# Fitting a minibinder to thymidylate kinase

An aspartate juts from the glycine-rich phosphate-binding loop of thymidylate kinase from *Francisella tularensis* subsp. *holarctica*. What should a 63-residue minibinder offer the surface around it? Every structure and outcome here is computed, and none has been measured.

Target sequence: MQSKFIVIEGLDGAGKSTAISFVRKYLEKNNLAAIYTREPGGTKIAEELRNLVLHNKYDEEIHSDSELLMIYAGRVQHYRNLIAPALEKGINVVSDRFYWSSMAYQGGGRGVELSKIRALNDNFLNGCEPDLVIYLDIDPILGLQRAQKVGSPDRIEKAGLEFFNRTRKVFKDLVKDLDNAIEIDAAKSIQEVEKQIYLILDKHFNFQN

Starting binder: MSNEEKMMKAYLEVMEENGDDADQDQKRMIVSFLRHKYFGPQGIVWLTDDDLDEMIERFDAAR

Predicted starting complex, target first:
Amino acid sequence: MQSKFIVIEGLDGAGKSTAISFVRKYLEKNNLAAIYTREPGGTKIAEELRNLVLHNKYDEEIHSDSELLMIYAGRVQHYRNLIAPALEKGINVVSDRFYWSSMAYQGGGRGVELSKIRALNDNFLNGCEPDLVIYLDIDPILGLQRAQKVGSPDRIEKAGLEFFNRTRKVFKDLVKDLDNAIEIDAAKSIQEVEKQIYLILDKHFNFQN
Amino acid sequence: MSNEEKMMKAYLEVMEENGDDADQDQKRMIVSFLRHKYFGPQGIVWLTDDDLDEMIERFDAAR
């Protein structure tokens, strides 16, 4: 049985942790060995690079290109020292985020040129593609409206809406362009999301249930 | 008032307006938007769910 590299992608609040719990439940039920990881981070060196980006303790601002390069340095360590070796041992890998998050957040959201990010993938990861990307789609306006039964979304959303809309647009372009990706409507009930995840996994593992 | 303190105050106002009904994913979305608002485009591009949950735990504890 060939191991799979499975990635969960989506905006913050789209339900990635819940989706990963459904993937875990499926793999355990079918006696499939797996490790669970996330980006940025995942190895000792990748965690230190993550800490530099997230918890900058210096007066120095981090340029967006430097941020991209540090994220990718961690991704190379993560892939080559943890993900690829596990796959070669027949162990499935489930990651909370991978390179789509750089395309979407750093590219779409922050405005880093997408060709820079593609070049890093091509040159340093040999164009690595997961076996399956599960993209959890949510409209950021609708997500905030679900959290607010009273009050105005303008109070908390206006500054971030354009950023999150640009980020979402790149995620949606990626899922449209790639055959290894499935979009799940995160606005559906948790039971419907679970059912869709199980159907997707059944197809990818070719189980005859 | 620091940017984090402004963020926490805005988060708590949203929680009071919504009657504490928000689930964890809704809290993550709210915190992510507020982080972008108060730390701006120079802020960190994304956080892990663990980072977001740590912030939510601190903010909820201040209630």
């Amino acid at each position: 049985m060939q191991s799979k590299f499975i990635v969960i992608e989506g905006l913050d609040g789209a339900g990635k942790s819940t989706a990963i719990s459904f993937v875990r439940k499926y793999l355990e039920k079918n006696n499939l060995a797996a490790i669970y990881t996330r980006e940025p981070g995942g190895t000792k060196i990748a965690e230190e690079l993550r800490n530099l980006v997230l918890h900058n303790k210096y007066d120095e601002e981090i340029h967006s290109d430097s941020e991209l390069l540090m994220i990718y340095a961690g991704r190379v360590q993560h892939y080559r020292n943890l993900i690829a070796p596990a796959l070669e041992k027949g162990i499935n890998v489930v990651s909370d985020r991978f390179y789509w998050s750089s395309m979407a957040y750093q590219g779409g959201g922050r405005g880093v040129e997408l060709s820079k990010i593609r070049a890093l993938n091509d040159n340093f990861l040999n164009g690595c593609e997961p076996d399956l990307v599960i993209y959890l789609d949510i409209d950021p306006i609708l997500g905030l409206q679900r959290a607010q039964k009273v009050g105005s979304p303008d109070r908390i959303e206006k500054a971030g809406l354009e950023f999150f809309n640009r980020t979402r647009k790149v995620f949606k372009d990626l899922v449209k362009d790639l055959d290894n990706a499935i979009e799940i409507d995160a606005a559906k009930s948790i039971q419907e999301v679970e059912k869709q995840i199980y159907l997707i996994l059944d197809k990818h593992f070719n189980f005859q249930n | 008032m620091s940017n984090e303190e402004k963020m926490m105050k805005a988060y708590l106002e949203v929680m009071e307006e919504n009657g504490d009904d928000a689930d964890q994913d809704q809290k993550r979305m709210i915190v992510s938007f507020l982080r972008h608002k108060y730390f701006g485009p120079q802020g960190i591009v994304w956080l892990t769910d663990d980072d977001l949950d740590e912030m939510i735990e601190r903010f909820d504890a201040a209630r």

That aspartate is the target's Asp12. Each round changes the incumbent, the best design so far. Changed residues always belong to the binder, and the partners they touch to the target.

## The edges of the interface

Problem 1. Binder Val14 rests against target Ile156, and Ile44 against Val53 and Leu54. What does V14I+I44V do?

Solution. Predicted binding is essentially unchanged, so the incumbent stays. Ile14 meets Gln148 and Arg155, while the shorter Val44 leaves its hydrophobic partners and only grazes Glu67 and Arg110. Gain and loss may cancel.

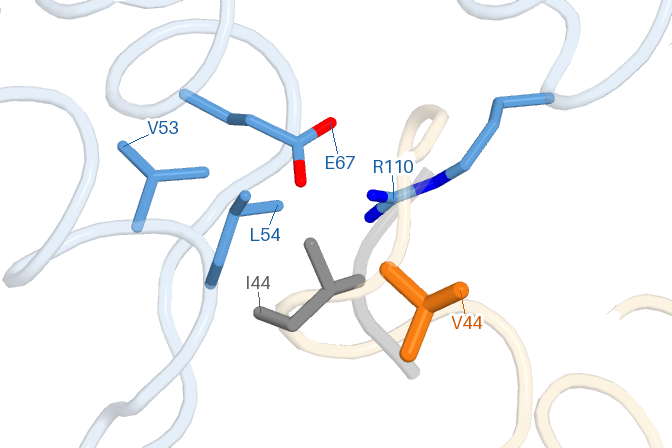
I44V, with the old side chain gray, the new one orange, and target Val53, Leu54, Glu67 and Arg110 blue. In every panel, a dashed line is a polar contact in that particular model; only those that persist from model to model count as bonds in the text.

Problem 2. Neither Gly19, in a binder loop, nor Phe39, in helix 2, steadily touches the target. Does G19N+F39P matter?

Solution. The design ranks worse and is dropped. Neither new residue finds a steady partner, and binder Val45 loses its backbone hydrogen bond to Glu67. Proline may distort the helix end, or the loop may need glycine's flexibility.

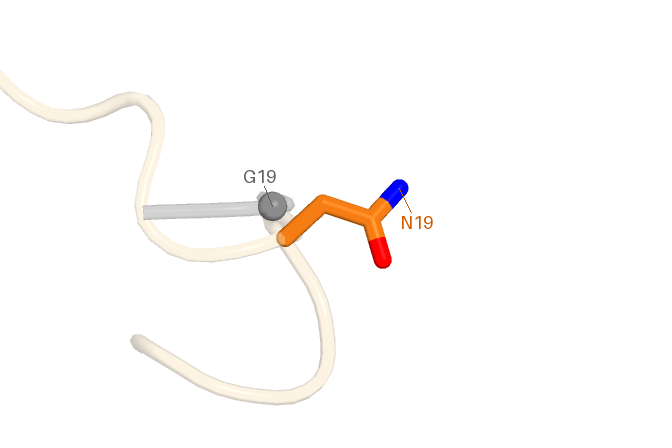
G19N, with no target residue near enough to draw.

Problem 3. Binder Ile44 touches Val53 and Leu54. Asp49, in helix 3, forms a salt bridge with Lys16 and a hydrogen bond with Ser17, near the like charges of Asp12 and Asp96. How does I44A+D49E fare?

Solution. It ties, and the incumbent remains. Glu49 keeps both bonds and escapes Asp12, though not Asp96, while Ala44 retains only Val53. Reduced repulsion may offset reduced packing.

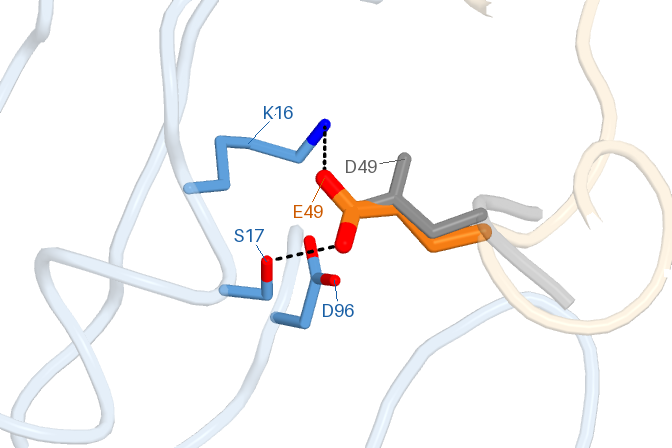
D49E beside target Lys16, Ser17 and Asp96.

Problem 4. Binder Asp21 pairs with Lys149, Arg28 brushes the Asp12 loop, and the Gly43 backbone hydrogen-bonds to Arg110. What follows from D21Y+R28Y+G43E?

Solution. The ranking hardly moves, and nothing is kept. Tyr21 hydrogen-bonds to Arg146, Tyr28 leans on Asp12, and Glu43 skims Leu54. These contacts seem merely to replace the lost bonds.

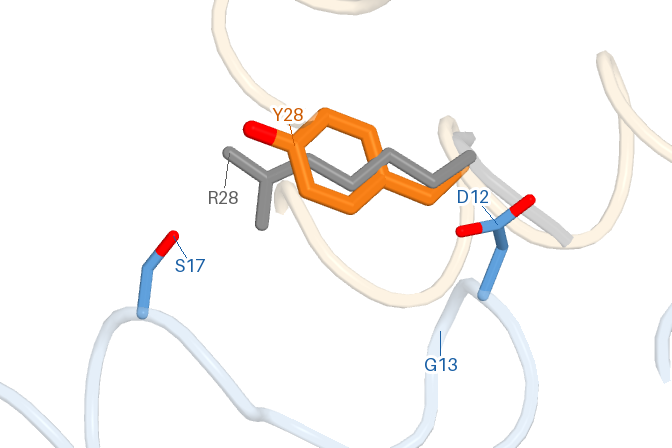
R28Y beside target Asp12, Gly13 and Ser17.

Problem 5. Binder Asn18 hydrogen-bonds to the backbone of Ala147 and Lys149, Lys37 to that of Arg155, and Asp49 holds Lys16 and Ser17. What about N18Y+K37Q+D49W?

Solution. Predicted binding is about the same, leaving the incumbent in place. Tyr18 bonds to the backbone of Leu144, and Gln37 to that of Arg155 and Glu157. Trp49 lies against Ser17, shedding both salt bridge and repulsion, perhaps an even trade.

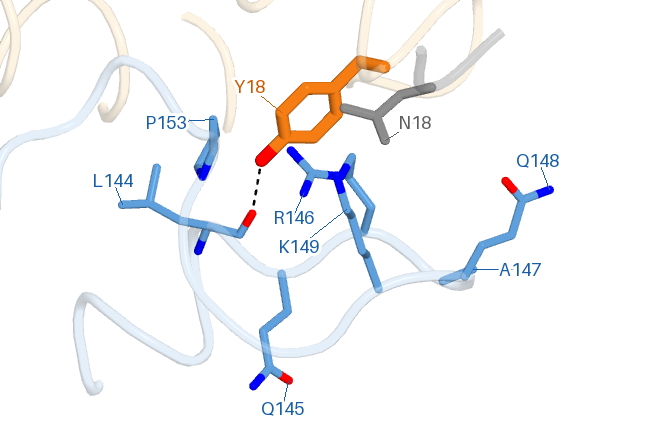
N18Y near target Leu144, Arg146, Ala147, Lys149 and Pro153.

## The Tyr105 pocket and the face of helix 2

Problem 6. Binder Asn or Asp would differ in charge at position 25, where Asp25 touches Gly13. Trp46 fills a pocket lined by Pro40, Arg97, Ser101, Ser102, Tyr105 and Gln106. Where does D25N+W46F rank?

Solution. It ranks better and becomes the incumbent. Asn25 still touches Gly13, Phe46 keeps all those partners except Ser102, and binder Leu47 gains a backbone hydrogen bond to Arg97. A smaller ring may let the loop settle, or removing a charge near target Asp12 may help; this round cannot separate them.

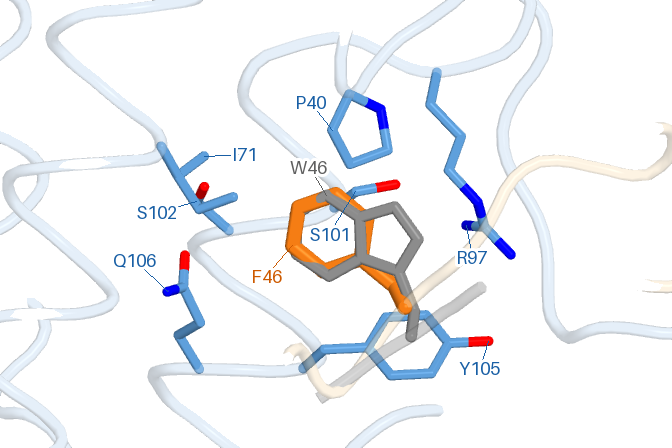
W46F among target Pro40, Arg97, Ser101, Tyr105 and Gln106.

Problem 7. Binder Met29 now lies across Gly13, Pro140, Gly143 and Leu144, while Pro41 grazes Ile62 and Arg110. What happens with M29Y+P41H?

Solution. Predicted binding is weaker, so both are discarded. Tyr29 hydrogen-bonds to the Pro140 backbone but leaves Gly13, His41 only brushes Glu61, and binder Phe33 loses Pro140. The rigid tyrosine may crowd its neighbour, or the loop may miss proline's stiffness.

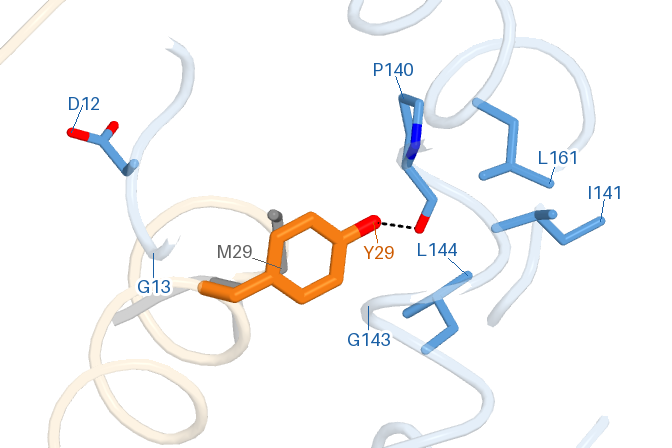
M29Y against target Gly13, Pro140, Gly143 and Leu144.

Problem 8. Binder Asp21 now forms a salt bridge with Arg146, and Ser32 hydrogen-bonds to Asp12. What is the effect of D21K+S32A?

Solution. The design draws level without replacing the incumbent. Lys21 has no lasting partner, while Ala32 nestles against Asp12 and Phe164. The lost bonds appear dispensable, or new ones from helix 1 compensate.

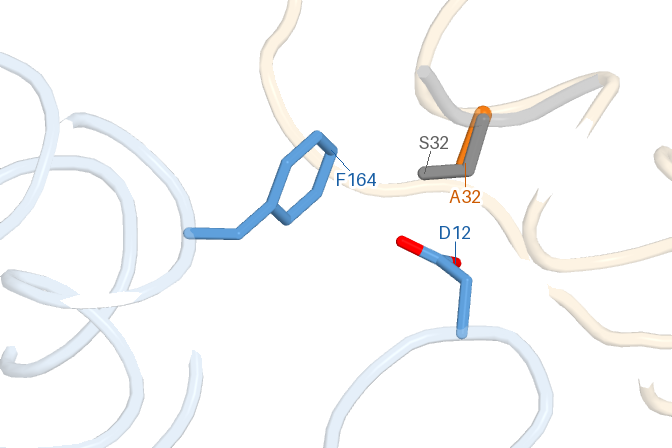
S32A beside target Asp12 and Phe164.

Problem 9. Binder Ser32 bonds to Asp12, and Phe46 occupies the Tyr105 pocket. How does S32A+F46W compare?

Solution. It ranks worse and is set aside. Ala32 touches Asp12, and Trp46 adds Ile71, Ser102 and a bond to the Glu39 backbone, but binder Leu47 loses its bond to Arg97. Since round 8 tolerates S32A, tryptophan is the likelier cause, despite its wider reach.

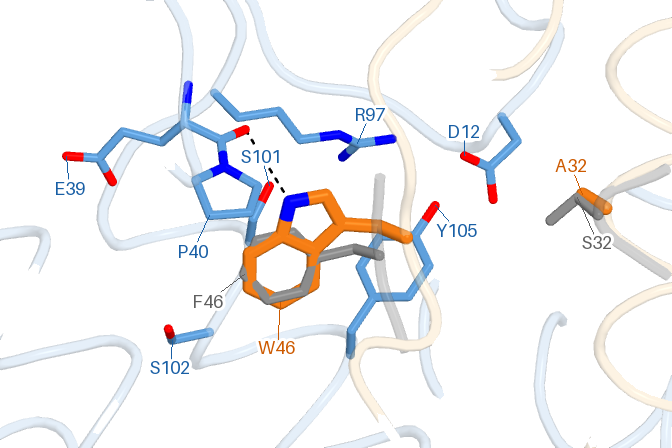
S32A+F46W with target Asp12, Glu39, Pro40, Arg97 and Tyr105.

Problem 10. Binder Phe33 sits among Pro140, Leu144, Gly160, Leu161 and Phe164, and Val45 touches Tyr105 and Arg110. What comes of F33A+V45F?

Solution. Predicted binding is roughly unchanged, and the incumbent holds. Ala33 reaches only Leu144 and Ile156, while Phe45 spreads over Glu67, Tyr105 and Gln106. New packing here and along helix 1 may make up for the missing ring.

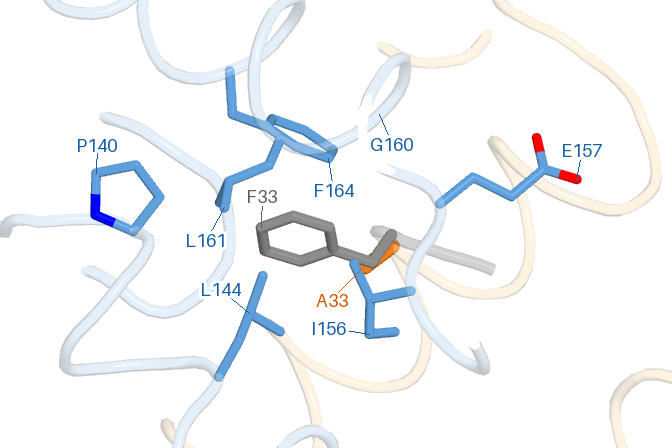
F33A among target Pro140, Leu144, Ile156, Leu161 and Phe164.

## The Arg146–Phe164 flank and the binder's long loop

Problem 11. Binder Glu13 pairs with Arg155, Asn18 touches Arg146, and Val45 meets Tyr105 and Arg110. What does E13W+N18W+V45W bring?

Solution. Predicted binding is reduced, and none is retained. The tryptophans keep those neighbours, with Trp13 adding Gly151 and Trp45 adding Phe163, but the salt bridge goes. Binder Phe33 loses Gly160 and His36 loses Phe164, suggesting that the bulk unseats helix 2.

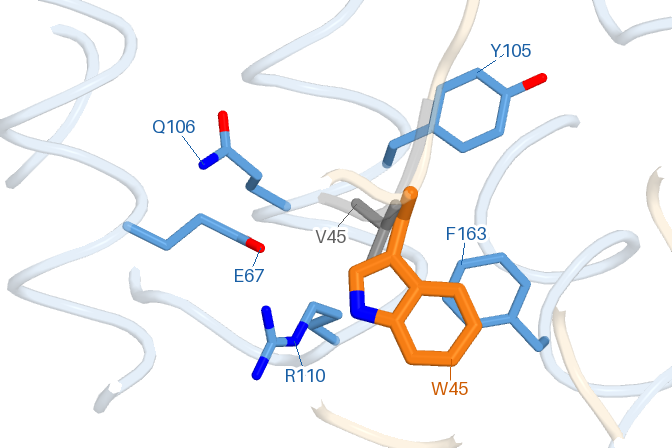
V45W near target Tyr105, Arg110 and Phe163.

Problem 12. Binder Ala10 skims Arg155, Asn18 touches Arg146, and Ile44 lies among Pro40, Val53, Leu54 and Ile71. Where does A10E+N18D+I44Y land?

Solution. It comes out about even, so the incumbent continues. Glu10 stays peripheral, Asp18 forms salt bridges with Arg146 and Lys149, and Tyr44 moves to Tyr105, Arg110 and Phe163. Binder Glu13 loses its salt bridge, and Met29 and Ile30 leave Leu144, possibly cancelling the gains.

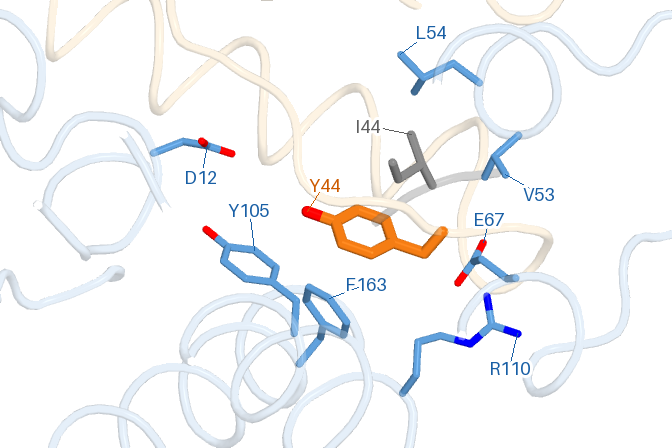
I44Y with target Val53, Leu54, Tyr105, Arg110 and Phe163.

Problem 13. Binder Ala10 and Val14 lightly touch Arg155 and Ala147 respectively, and His36 rests on Gly160, Phe163 and Phe164. What results from A10D+V14I+H36F?

Solution. Predicted binding is improved, making this the incumbent. Asp10 and Ile14 both meet Arg155, and Phe36 adds Ala159 to histidine's partners. The binder's Gly43 backbone switches from Arg110 to Glu67. A nonpolar ring plausibly suits this aromatic patch, though no change is tested alone.

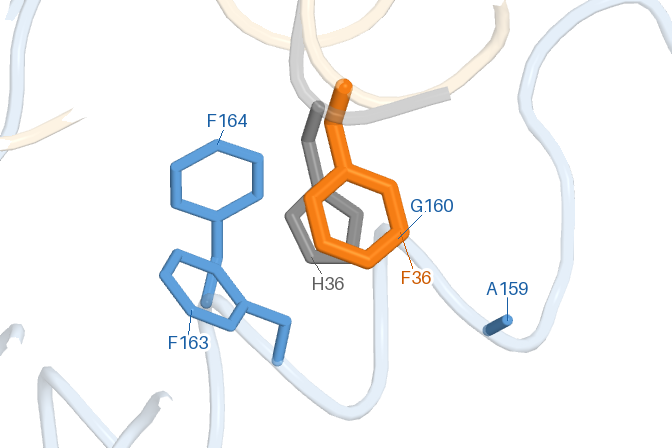
H36F against target Ala159, Gly160, Phe163 and Phe164.

Problem 14. Binder Val45 now touches Ile71, Ser101, Tyr105 and Gln106, while Phe46 has shifted to a surface including Pro40, Arg50, Val53 and Leu54. What does V45L+F46G do?

Solution. The design ranks slightly better and takes over as incumbent. Leu45 holds Ser101, Tyr105 and Gln106. The Gly46 backbone hydrogen-bonds to Arg50, which binder Thr48 now touches too. With leucine in the pocket, a flexible backbone may be worth as much as the ring.

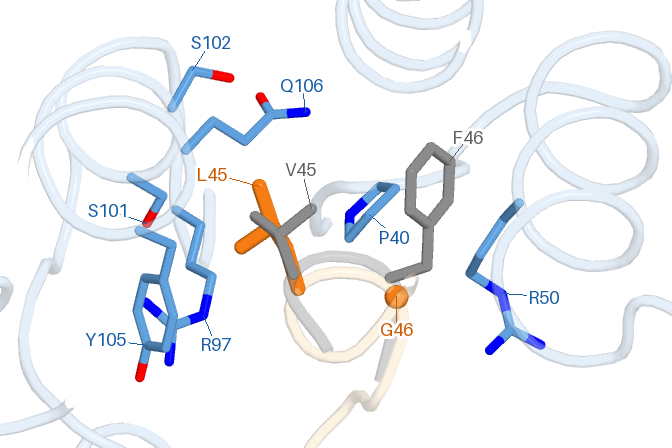
V45L+F46G with target Arg50, Ser101, Tyr105 and Gln106.

## The Leu144 hollow and the phosphate-binding loop

Problem 15. Binder Phe33 occupies the hollow of Pro140, Leu144, Gly160, Leu161 and Phe164, and Asp49 bonds to Lys16 and Ser17. How does F33W+D49Y fare?

Solution. It ranks far worse and is rejected. Trp33 gains Glu157 but loses Pro140, Gly160 and Leu161, while Tyr49 replaces the Lys16 salt bridge with hydrogen bonds. Round 5 tolerates a bulky residue at 49, so an oversized ring at 33 is the likelier cause.

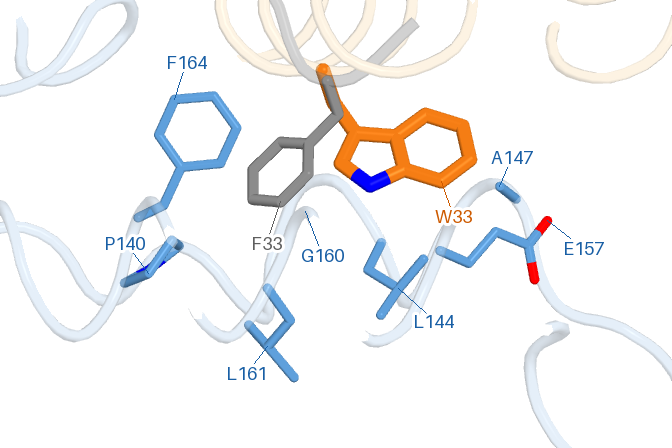
F33W among target Pro140, Leu144, Glu157, Leu161 and Phe164.

Problem 16. With binder Phe33 still in that hollow and Asp49 paired with Lys16, what about F33Y+D49N?

Solution. Predicted binding is weaker, and the incumbent stands. Tyr33 bonds to the backbone of Arg155 and Glu157 but leaves Pro140 and Leu161. Asn49 trades Lys16 and Ser17 for a hydrogen bond to Asp96. The hydroxyl may pull the ring from its hydrophobic seat, although either change could contribute.

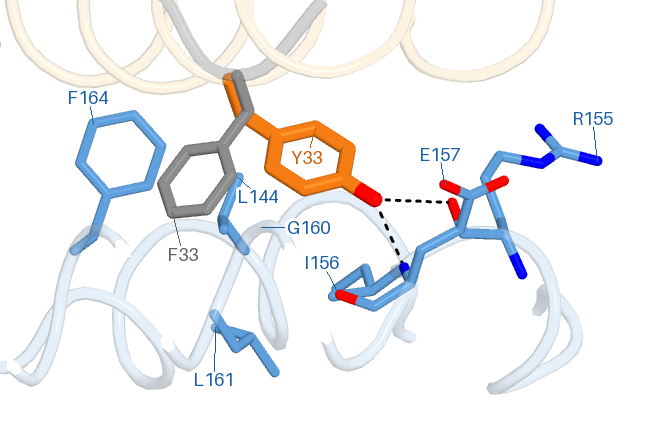
F33Y near target Leu144, Arg155, Glu157 and Phe164.

Problem 17. Binder Ala22 touches Arg146, Arg28 brushes the Asp12 loop, and Phe33 fills the hollow. Where does A22L+R28Y+F33L rank?

Solution. Worse than the incumbent, which stays. Leu22 only grazes Ala147, Tyr28 meets Gly13, and Leu33 gains Ile156 but loses Pro140 and Leu144. Binder Met29 also loses Gly13 and Gly143, so looser packing along helix 2 may be responsible.

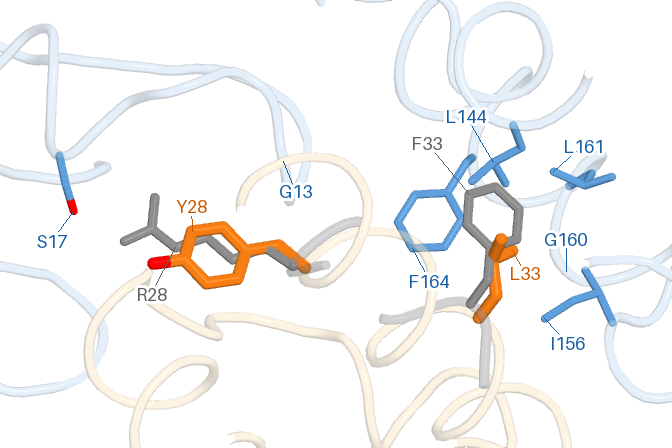
R28Y+F33L with target Gly13, Leu144, Ile156, Leu161 and Phe164.

## The whole interface

The best design comes from round 14 and carries A10D+V14I+D25N+H36F+V45L+W46G. It ranks far better than the start, and its interface is predicted with confidence.

Final binder: MSNEEKMMKDYLEIMEENGDDADQNQKRMIVSFLRFKYFGPQGILGLTDDDLDEMIERFDAAR

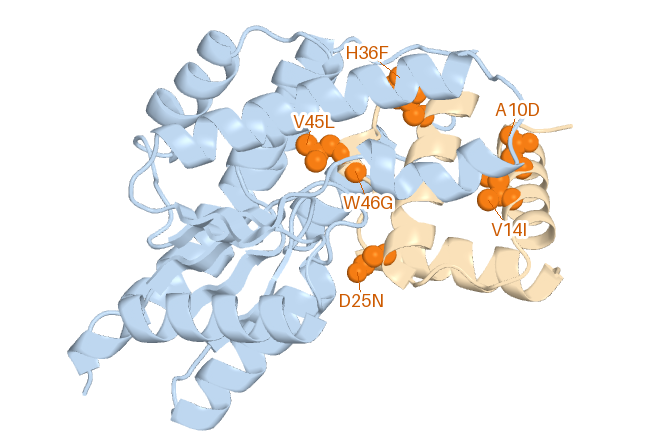
The final complex, with the target pale blue, the binder pale orange and side chains that differ from the start as orange spheres.

What, then, does this target want? The predictions favor a nonpolar face on binder helix 2: Met29 across target Gly13 and Pro140, Phe33 in the Leu144 hollow, and Phe36 against Phe163. In the long loop they favor leucine at 45 against target Tyr105 together with glycine at 46, with backbone bonds to Glu67 and Arg50. Binder Asp10, Ile14 and the neutral Asn25 accompany these gains, though every improvement comes from combined changes.

Binder Ser32 bonds to target Asp12 and Asp49 to Lys16, but both positions tolerate some substitution. The predictions disfavor combinations that put tryptophan, tyrosine or leucine at 33, although alanine there ties when paired with Phe45. They also disfavor those with tyrosine at 29, proline at 39, tryptophan at 46, or several added tryptophans at once. A larger side chain seems useful only if its neighbours stay seated.